# Mutating a minibinder against a DUF192 protein

The target was a DUF192 domain-containing protein from a Rhodospirillaceae bacterium.

Target sequence: MKKRLLFFSLIYLMFHQCSYAADFNISKISILRDGFPRHEFVVELATTEQERSLGLMFRKKLPQNRGMLFIYKSERVVRMWMKNTFIPLDMLFLDKNGFITHLVKETRPLSLEIISSMGNVLGVLELLGGTSEKLGIRIGDRVEHVAFGS

Starting binder: MSEEYSHLSEEERKKLLEEELSEVMDSLGTSGKEFDDDQFEKKKKAAKKLVKKYGLPESLYEKLTMGDQ

The two are predicted to dock like this:
């Protein structure tokens, strides 16, 4: 009786803890234009394969000053989609120096269409859909973070 | 295209494709945010089969496999 009850309780706690223990590290970033900081965000970092695979899936909301920064070990072509993703996103594809080389605005929630970096990138910055247009963020702007260039 | 779907609109057939593609990719263990090379090849094969099955245009296949624009 006690061992079976403890076993089920442990399994329940393990599943519950796993569901809430999937936290991402947080970092500040700046978006610069011509070397001048224009915007700041507080982002979750997706640096492991598991973190990048989850991304912003299943999230109900994303505040305008928040986002997720995907970081890879080396530059590569990145292919993503909006499967299980309920929040429209702006996807900013970043080279090894943090420059935005490709920008996809207002991705369609739940879309199964491929979204490609179109070239080699070291990171992807995901923001709430519409943020780039609202703030005037564009290709050629630079994301400042220790992962890039410096 | 299968005769079974010839009476449906293109939008109805696209919805059927999207539902089935989502299920196929889940069954292949490919439901994460991004694709490695193997997962990408699996998606291309599934998308090609389903676009043909539902009589949908090549432009949809291109969006599903090559990306936007």
């Amino acid at each position: 009786m006690k061992k079976r009850l403890l076993f089920f309780s442990l399994i329940y706690l393990m599943f519950h803890q796993c569901s809430y223990a999937a936290d991402f590290n947080i970092s500040k970033i700046s978006i610069l234009r011509d070397g001048f900081p224009r915007h700041e965000f507080v982002v979750e970092l997706a640096t492991t394969e598991q973190e990048r695979s989850l991304g912003l899936m299943f999230r109900k909301k994303l505040p305008q000053n928040r986002g997720m920064l995907f970081i890879y070990k080396s530059e590569r072509v990145v292919r993503m989609w909006m499967k299980n993703t309920f929040i429209p996103l702006d996807m900013l594809f970043l080279d090894k120096n943090g420059f935005i080389t490709h920008l996809v605005k207002e991705t369609r929630p739940l879309s199964l269409e491929i979204i490609s970096s179109m070239g080699n990138v070291l990171g992807v910055l995901e923001l709430l859909g519409g943020t780039s247009e609202k703030l005037g963020i564009r290709i050629g702007d630079r994301v400042e973070h220790v992962a890039f260039g410096s | 295209m299968s005769e079974e779907y010839s009476h449906l609109s293109e939008e109805e057939r696209k919805k059927l494709l999207e539902e089935e593609l989502s299920e196929v990719m889940d069954s292949l263990g490919t439901s994460g945010k991004e694709f490695d090379d193997d997962q990408f090849e699996k998606k291309k094969k599934a998308a090609k089969k389903l676009v043909k099955k539902y009589g949908l245009p090549e432009s949809l296949y291109e969006k599903l496999t090559m990306g936007d624009q």

Every structure and outcome here was computed, so favorable and unfavorable describe predictions about the interface, not measured affinities.

## Helix 1 and the central loop

The first round changed binder serine 22 to aspartate in helix 1, where the serine had hydrogen-bonded to target Lys83. The mutation was computed to be neutral, leaving the starting design as the running best. Asp22 formed a salt bridge with that lysine, and binder Glu18 gained one with target Arg108. Charges are costly to pull away from water, which may have canceled the benefit.

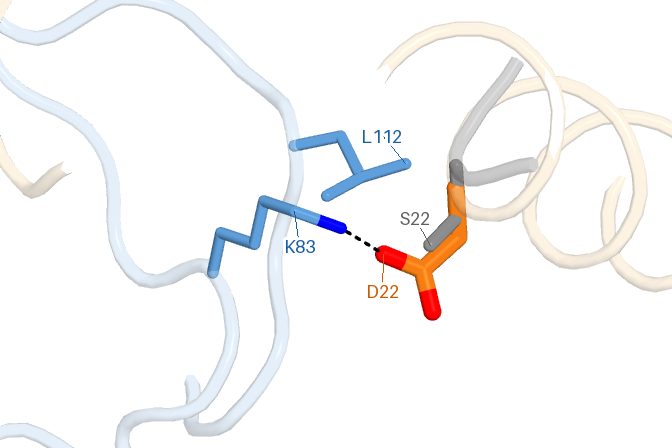
Serine 22 to aspartate beside target Lys83 and Leu112, with the old side chain in gray, the new one in orange and target residues in blue. The close-ups each come from a single predicted structure, whose polar contacts are dashed; some don't hold up in repeat predictions, and the text doesn't count them.

Next came phenylalanine 35 to alanine in the binder's central loop. The ring had rested against target Arg79, Trp81 and Ile114, while its backbone hydrogen-bonded to that of Arg79. This was computed to be strongly unfavorable. Ala35 only grazed target Arg76 and Arg79, and binder Lys43 lost contact with target Ile114. A methyl group probably could not fill the space or hold the loop in place.

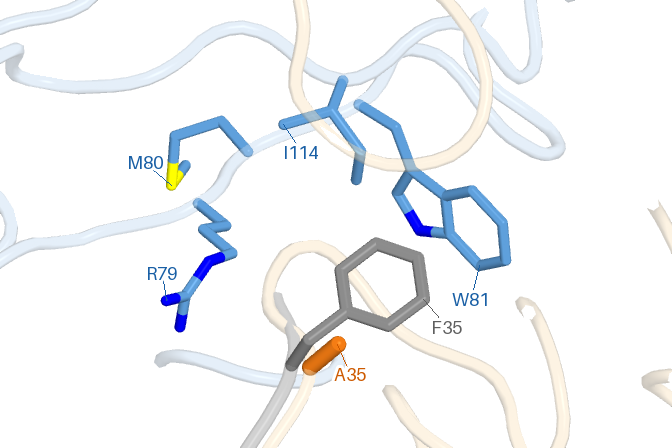
Phenylalanine 35 to alanine, with target Arg79, Met80, Trp81 and Ile114.

## Around target Ile114

In binder helix 3, threonine 65, which had only brushed target Ile114, was changed to tyrosine. The computed effect was strongly unfavorable. Tyr65 made the same marginal contact, so the interface contacts did not explain the result.

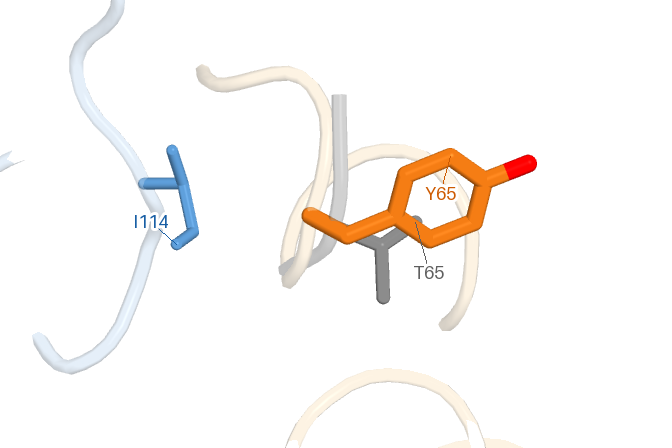
Threonine 65 to tyrosine near target Ile114.

The following round took lysine 43 to phenylalanine in binder helix 2. The lysine had lain against target Trp81 and Ile114 and hydrogen-bonded to the backbone of Leu112. Computed to be favorable, this mutation joined the running best. Phe43 kept the packing without the hydrogen bond, and a rigid, uncharged ring likely suited those nonpolar partners better. Helix 3 contacts shifted too: binder Lys63 gained a salt bridge with target Glu113, while binder Leu64 took over its backbone bond to target Ile114 and left target Leu112.

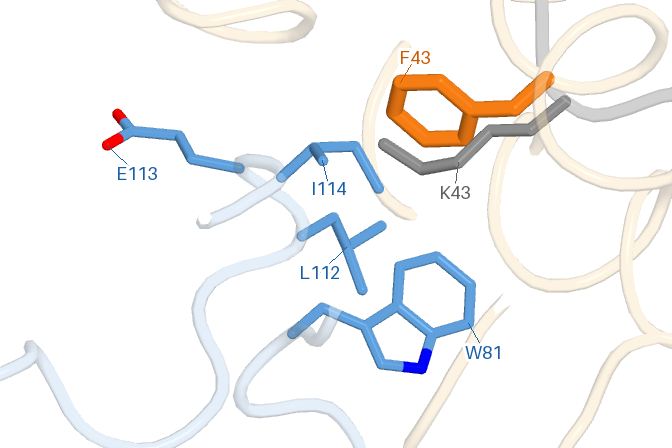
Lysine 43 to phenylalanine, with target Trp81, Leu112, Glu113 and Ile114.

## Beside target Lys83

Serine 31 to tyrosine altered a binder loop residue that had skimmed target Met57, Lys83 and Asn84. It was computed to be unfavorable against the new running best. Tyr31 stayed just as loosely associated with those residues, leaving no clear cause in the contacts.

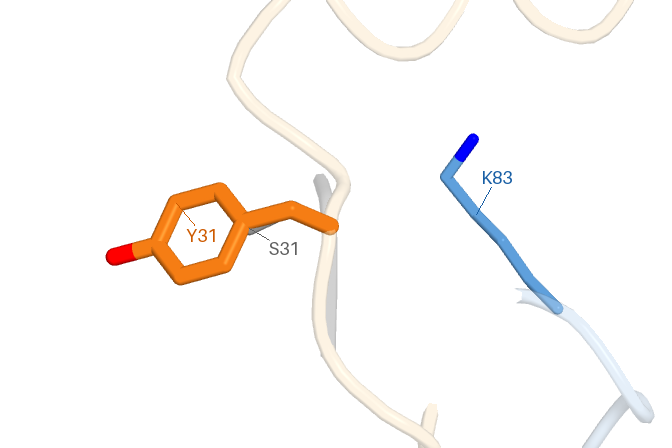
Serine 31 to tyrosine near target Lys83.

Binder serine 22, the hydrogen-bond partner of target Lys83, was then mutated to glutamine. The prediction came out unfavorable. Gln22 leaned against the lysine without the hydrogen bond. Elsewhere, binder Gly67 gained a backbone bond with target Ile114, and binder Lys33 lost its packing against target Ser53. Given the aspartate result, a short polar side chain seemed better placed to meet the amino group of Lys83.

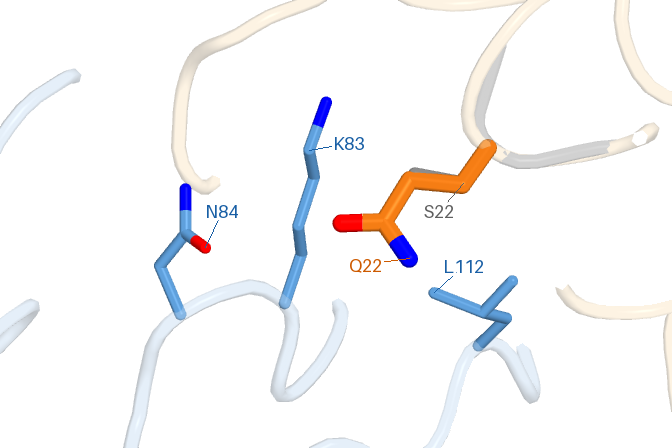
Serine 22 to glutamine, with target Lys83, Asn84 and Leu112.

## Helices 2 and 3 along target Leu112 to Ile114

Leucine 64 to lysine replaced a binder helix 3 residue that sat against target Glu113 and shared a backbone hydrogen bond with Ile114. This round was computed to be highly unfavorable. Lys64 found no lasting partner, binder Lys63 lost its packing and salt bridge with target Glu113, and binder Leu21 came off target Leu112. The spread of losses suggested that leucine had helped seat this part of the binder.

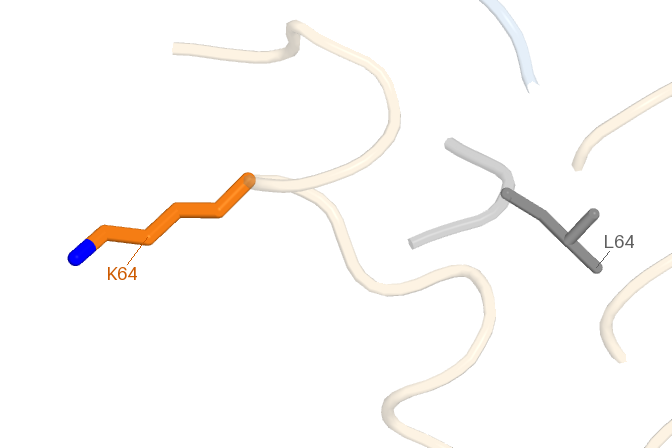
Leucine 64 to lysine, with the previous binder superimposed on the new pose and no target residue near enough to show.

At binder position 43, the phenylalanine lying against target Trp81 and Ile114 was exchanged for tryptophan. The result was computed to be strongly unfavorable. The complex could not be modelled with confidence, so no new contacts could be trusted. The larger double ring may simply have exceeded the space that accommodated lysine and phenylalanine.

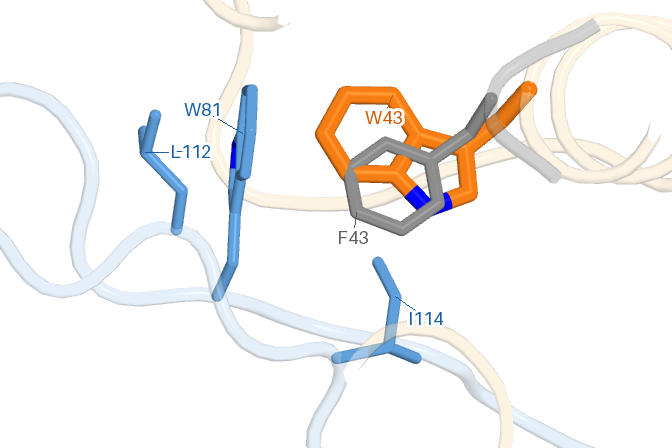
Phenylalanine 43 to tryptophan, with target Trp81, Leu112 and Ile114.

## The loop at target Arg52 and helix 1 at Leu112

Another round changed binder glutamate 34 to aspartate. This loop residue had rested against target Arg52, forming a salt bridge with it and a hydrogen bond with Tyr72. The mutation was computed to be favorable and was carried forward alongside Phe43. Asp34 preserved those interactions and added contact with target Met80. Its neighbor Phe35 also reached Met80 and gained a backbone hydrogen bond to target Arg76. Removing one methylene probably let the loop settle closer while keeping the charge pair.

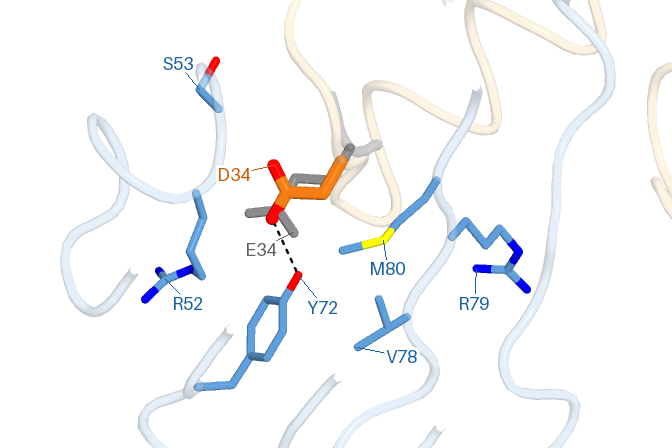
Glutamate 34 to aspartate, with target residues including Arg52, Tyr72 and Met80.

In helix 1, binder leucine 21, which nestled against target Leu112, became tyrosine. The computed outcome was highly unfavorable. Tyr21 still met Leu112, but binder Asp34 lost its salt bridge with target Arg52. The bulkier ring may have shifted how the binder sat, with consequences out in the loop.

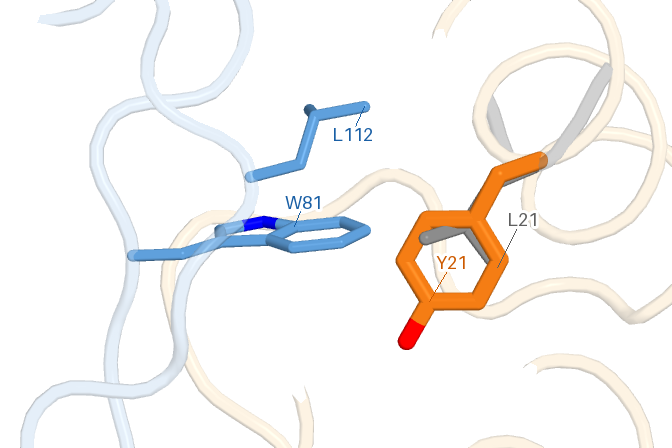
Leucine 21 to tyrosine, with target Trp81 and Leu112.

Aspartate 36 to threonine removed a charge from a binder loop position in faint contact with target Arg76. It was computed to make little difference and was not kept. Thr36 was equally peripheral, suggesting that the nearby arginine had drawn little benefit from the acid.

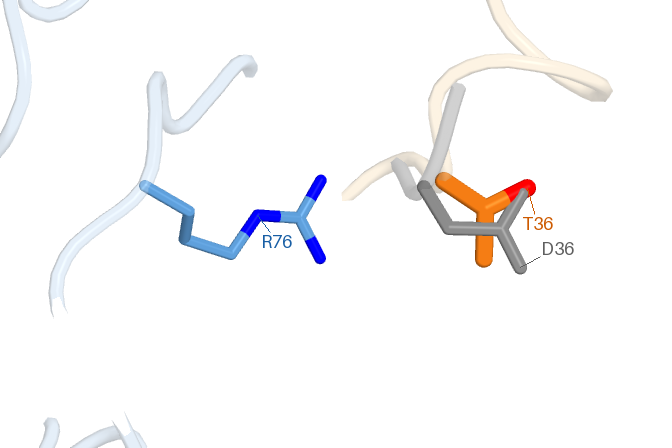
Aspartate 36 to threonine near target Arg76.

Binder lysine 33 was next changed to tyrosine. Its side chain had run along target Ser53, Phe70 and Met80, making a salt bridge with Glu126 and a hydrogen bond to the Trp81 backbone. Its own backbone had paired with those of Ser53 and Trp81. The swap was computed to be strongly unfavorable.

Tyr33 kept the backbone pairing, reached additional target residues including Gly55, Met57 and Thr85, and hydrogen-bonded to Glu126. However, the salt bridge was gone, binder Asp34 lost its packing and charge pair with target Arg52, and binder Phe35 left target Met80. Broader contact apparently could not repay the lost charge pairing and the disturbance to its neighbors.

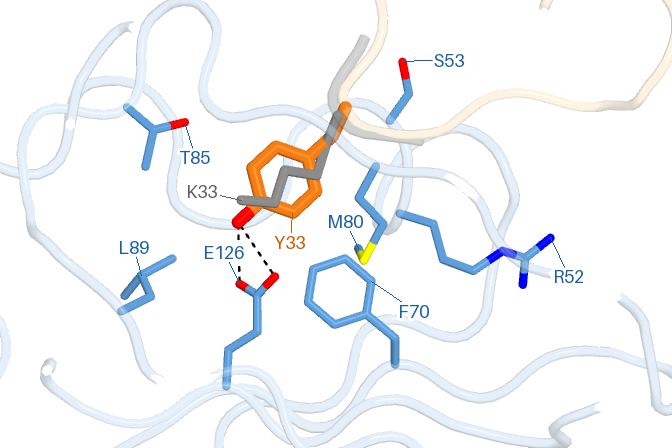
Lysine 33 to tyrosine, with target residues including Ser53, Phe70, Met80 and Glu126.

Aspartate 34 to tyrosine followed, at the binder residue that touched target Met80, paired with Arg52 and hydrogen-bonded to Tyr72. Its computed effect was very unfavorable. Tyr34 lay against target Arg52, Ser53 and Met80 and hydrogen-bonded to Glu49, but lacked the salt bridge and the Tyr72 bond. Although binder Lys33 gained contact with target Met57, binder Phe35 lost its links to target Arg76 and Met80. As with the glutamate comparison, the site appeared to prefer a compact acid.

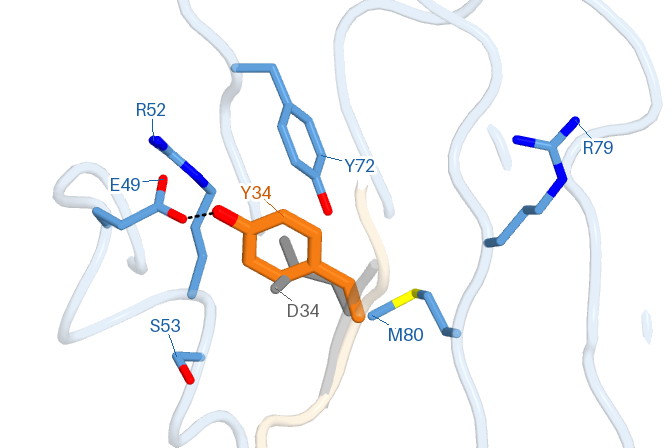
Aspartate 34 to tyrosine, with target residues including Glu49, Arg52, Tyr72 and Met80.

## Around target Leu112 and Trp81

Binder leucine 64, with its packing against target Glu113 and backbone bond to Ile114, was mutated to tyrosine. This was computed to be strongly unfavorable. Tyr64 retained those contacts and added target Leu112, while binder Phe35 lost target Met80. The contacts explained little of so large a drop, though the tyrosine and lysine results together suggested a need for leucine's size and nonpolar character.

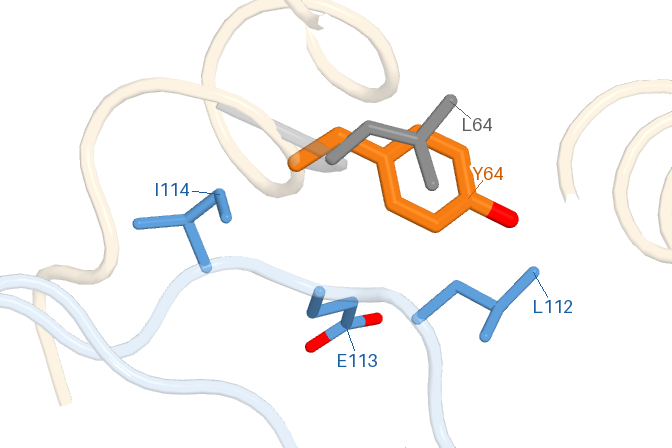
Leucine 64 to tyrosine, with target Leu112, Glu113 and Ile114.

Leucine 21 to isoleucine moved the branch point of the binder side chain that rested on target Leu112. The prediction was highly unfavorable. Ile21 scarcely reached that partner. Branching next to the backbone changes a side chain's reach and suits helices less well, and with tyrosine also disfavored, shape seemed to matter here beyond hydrophobicity.

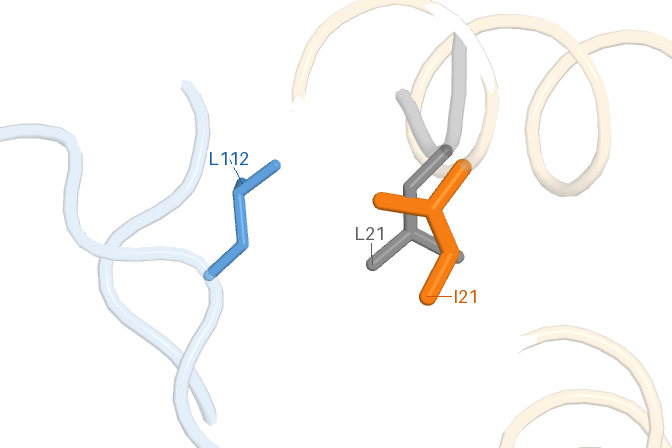
Leucine 21 to isoleucine beside target Leu112.

In the binder loop, threonine 30, which made only glancing contact with target Trp81, was changed to glutamate. The round was computed to be neutral, and the running best stood. Glu30 stayed at the fringe of Trp81, probably leaving its charge in water.

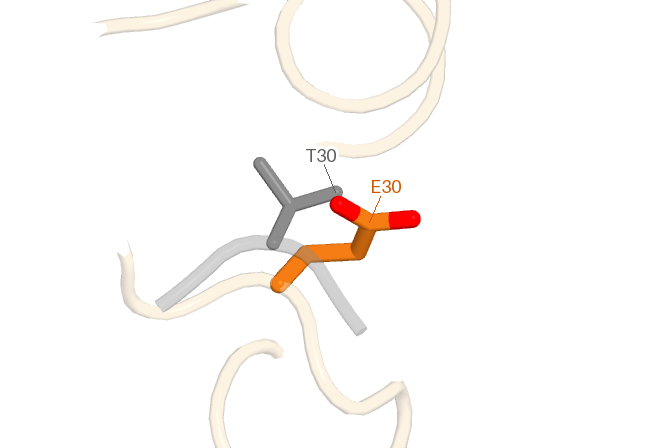
Threonine 30 to glutamate, with no target residue close enough to be drawn.

## What the interface asked of a binder

The best design overall carried lysine 43 to phenylalanine and glutamate 34 to aspartate. It was computed to be far more favorable than the start, with a confidently predicted interface.

Final binder: MSEEYSHLSEEERKKLLEEELSEVMDSLGTSGKDFDDDQFEKFKKAAKKLVKKYGLPESLYEKLTMGDQ

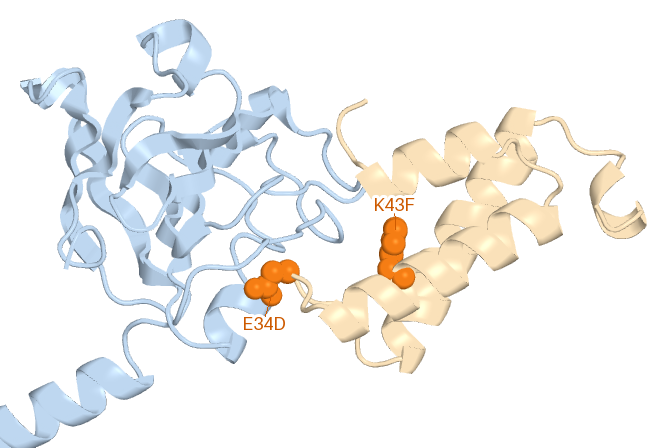
The whole final complex, with the target in pale blue, the binder in pale orange and the side chains that differ from the start as orange spheres.

The predictions favored a binder loop with lysine at 33 reaching target Glu126, a short acid at 34 meeting target Arg52 and Tyr72, and phenylalanine at 35 against target Arg79, Met80, Trp81 and Ile114. On the binder's helices, they favored phenylalanine at 43 over target Trp81 and Ile114, leucines at 21 and 64 beside target Leu112 and Glu113, and a short polar residue at 22 facing target Lys83. Binder Met25 and Phe40 added packing, and Asp26 and Asp37 added salt bridges, but these were never varied.

Binder positions 30 and 36 each tolerated the polar substitution tried. The predictions argued against cutting Phe35 down to alanine, enlarging Phe43 to tryptophan, replacing Leu21 or Leu64, and trading the loop's salt bridges for bulk. Tyrosine was computed to be unfavorable wherever it was introduced, even where it touched more of the target.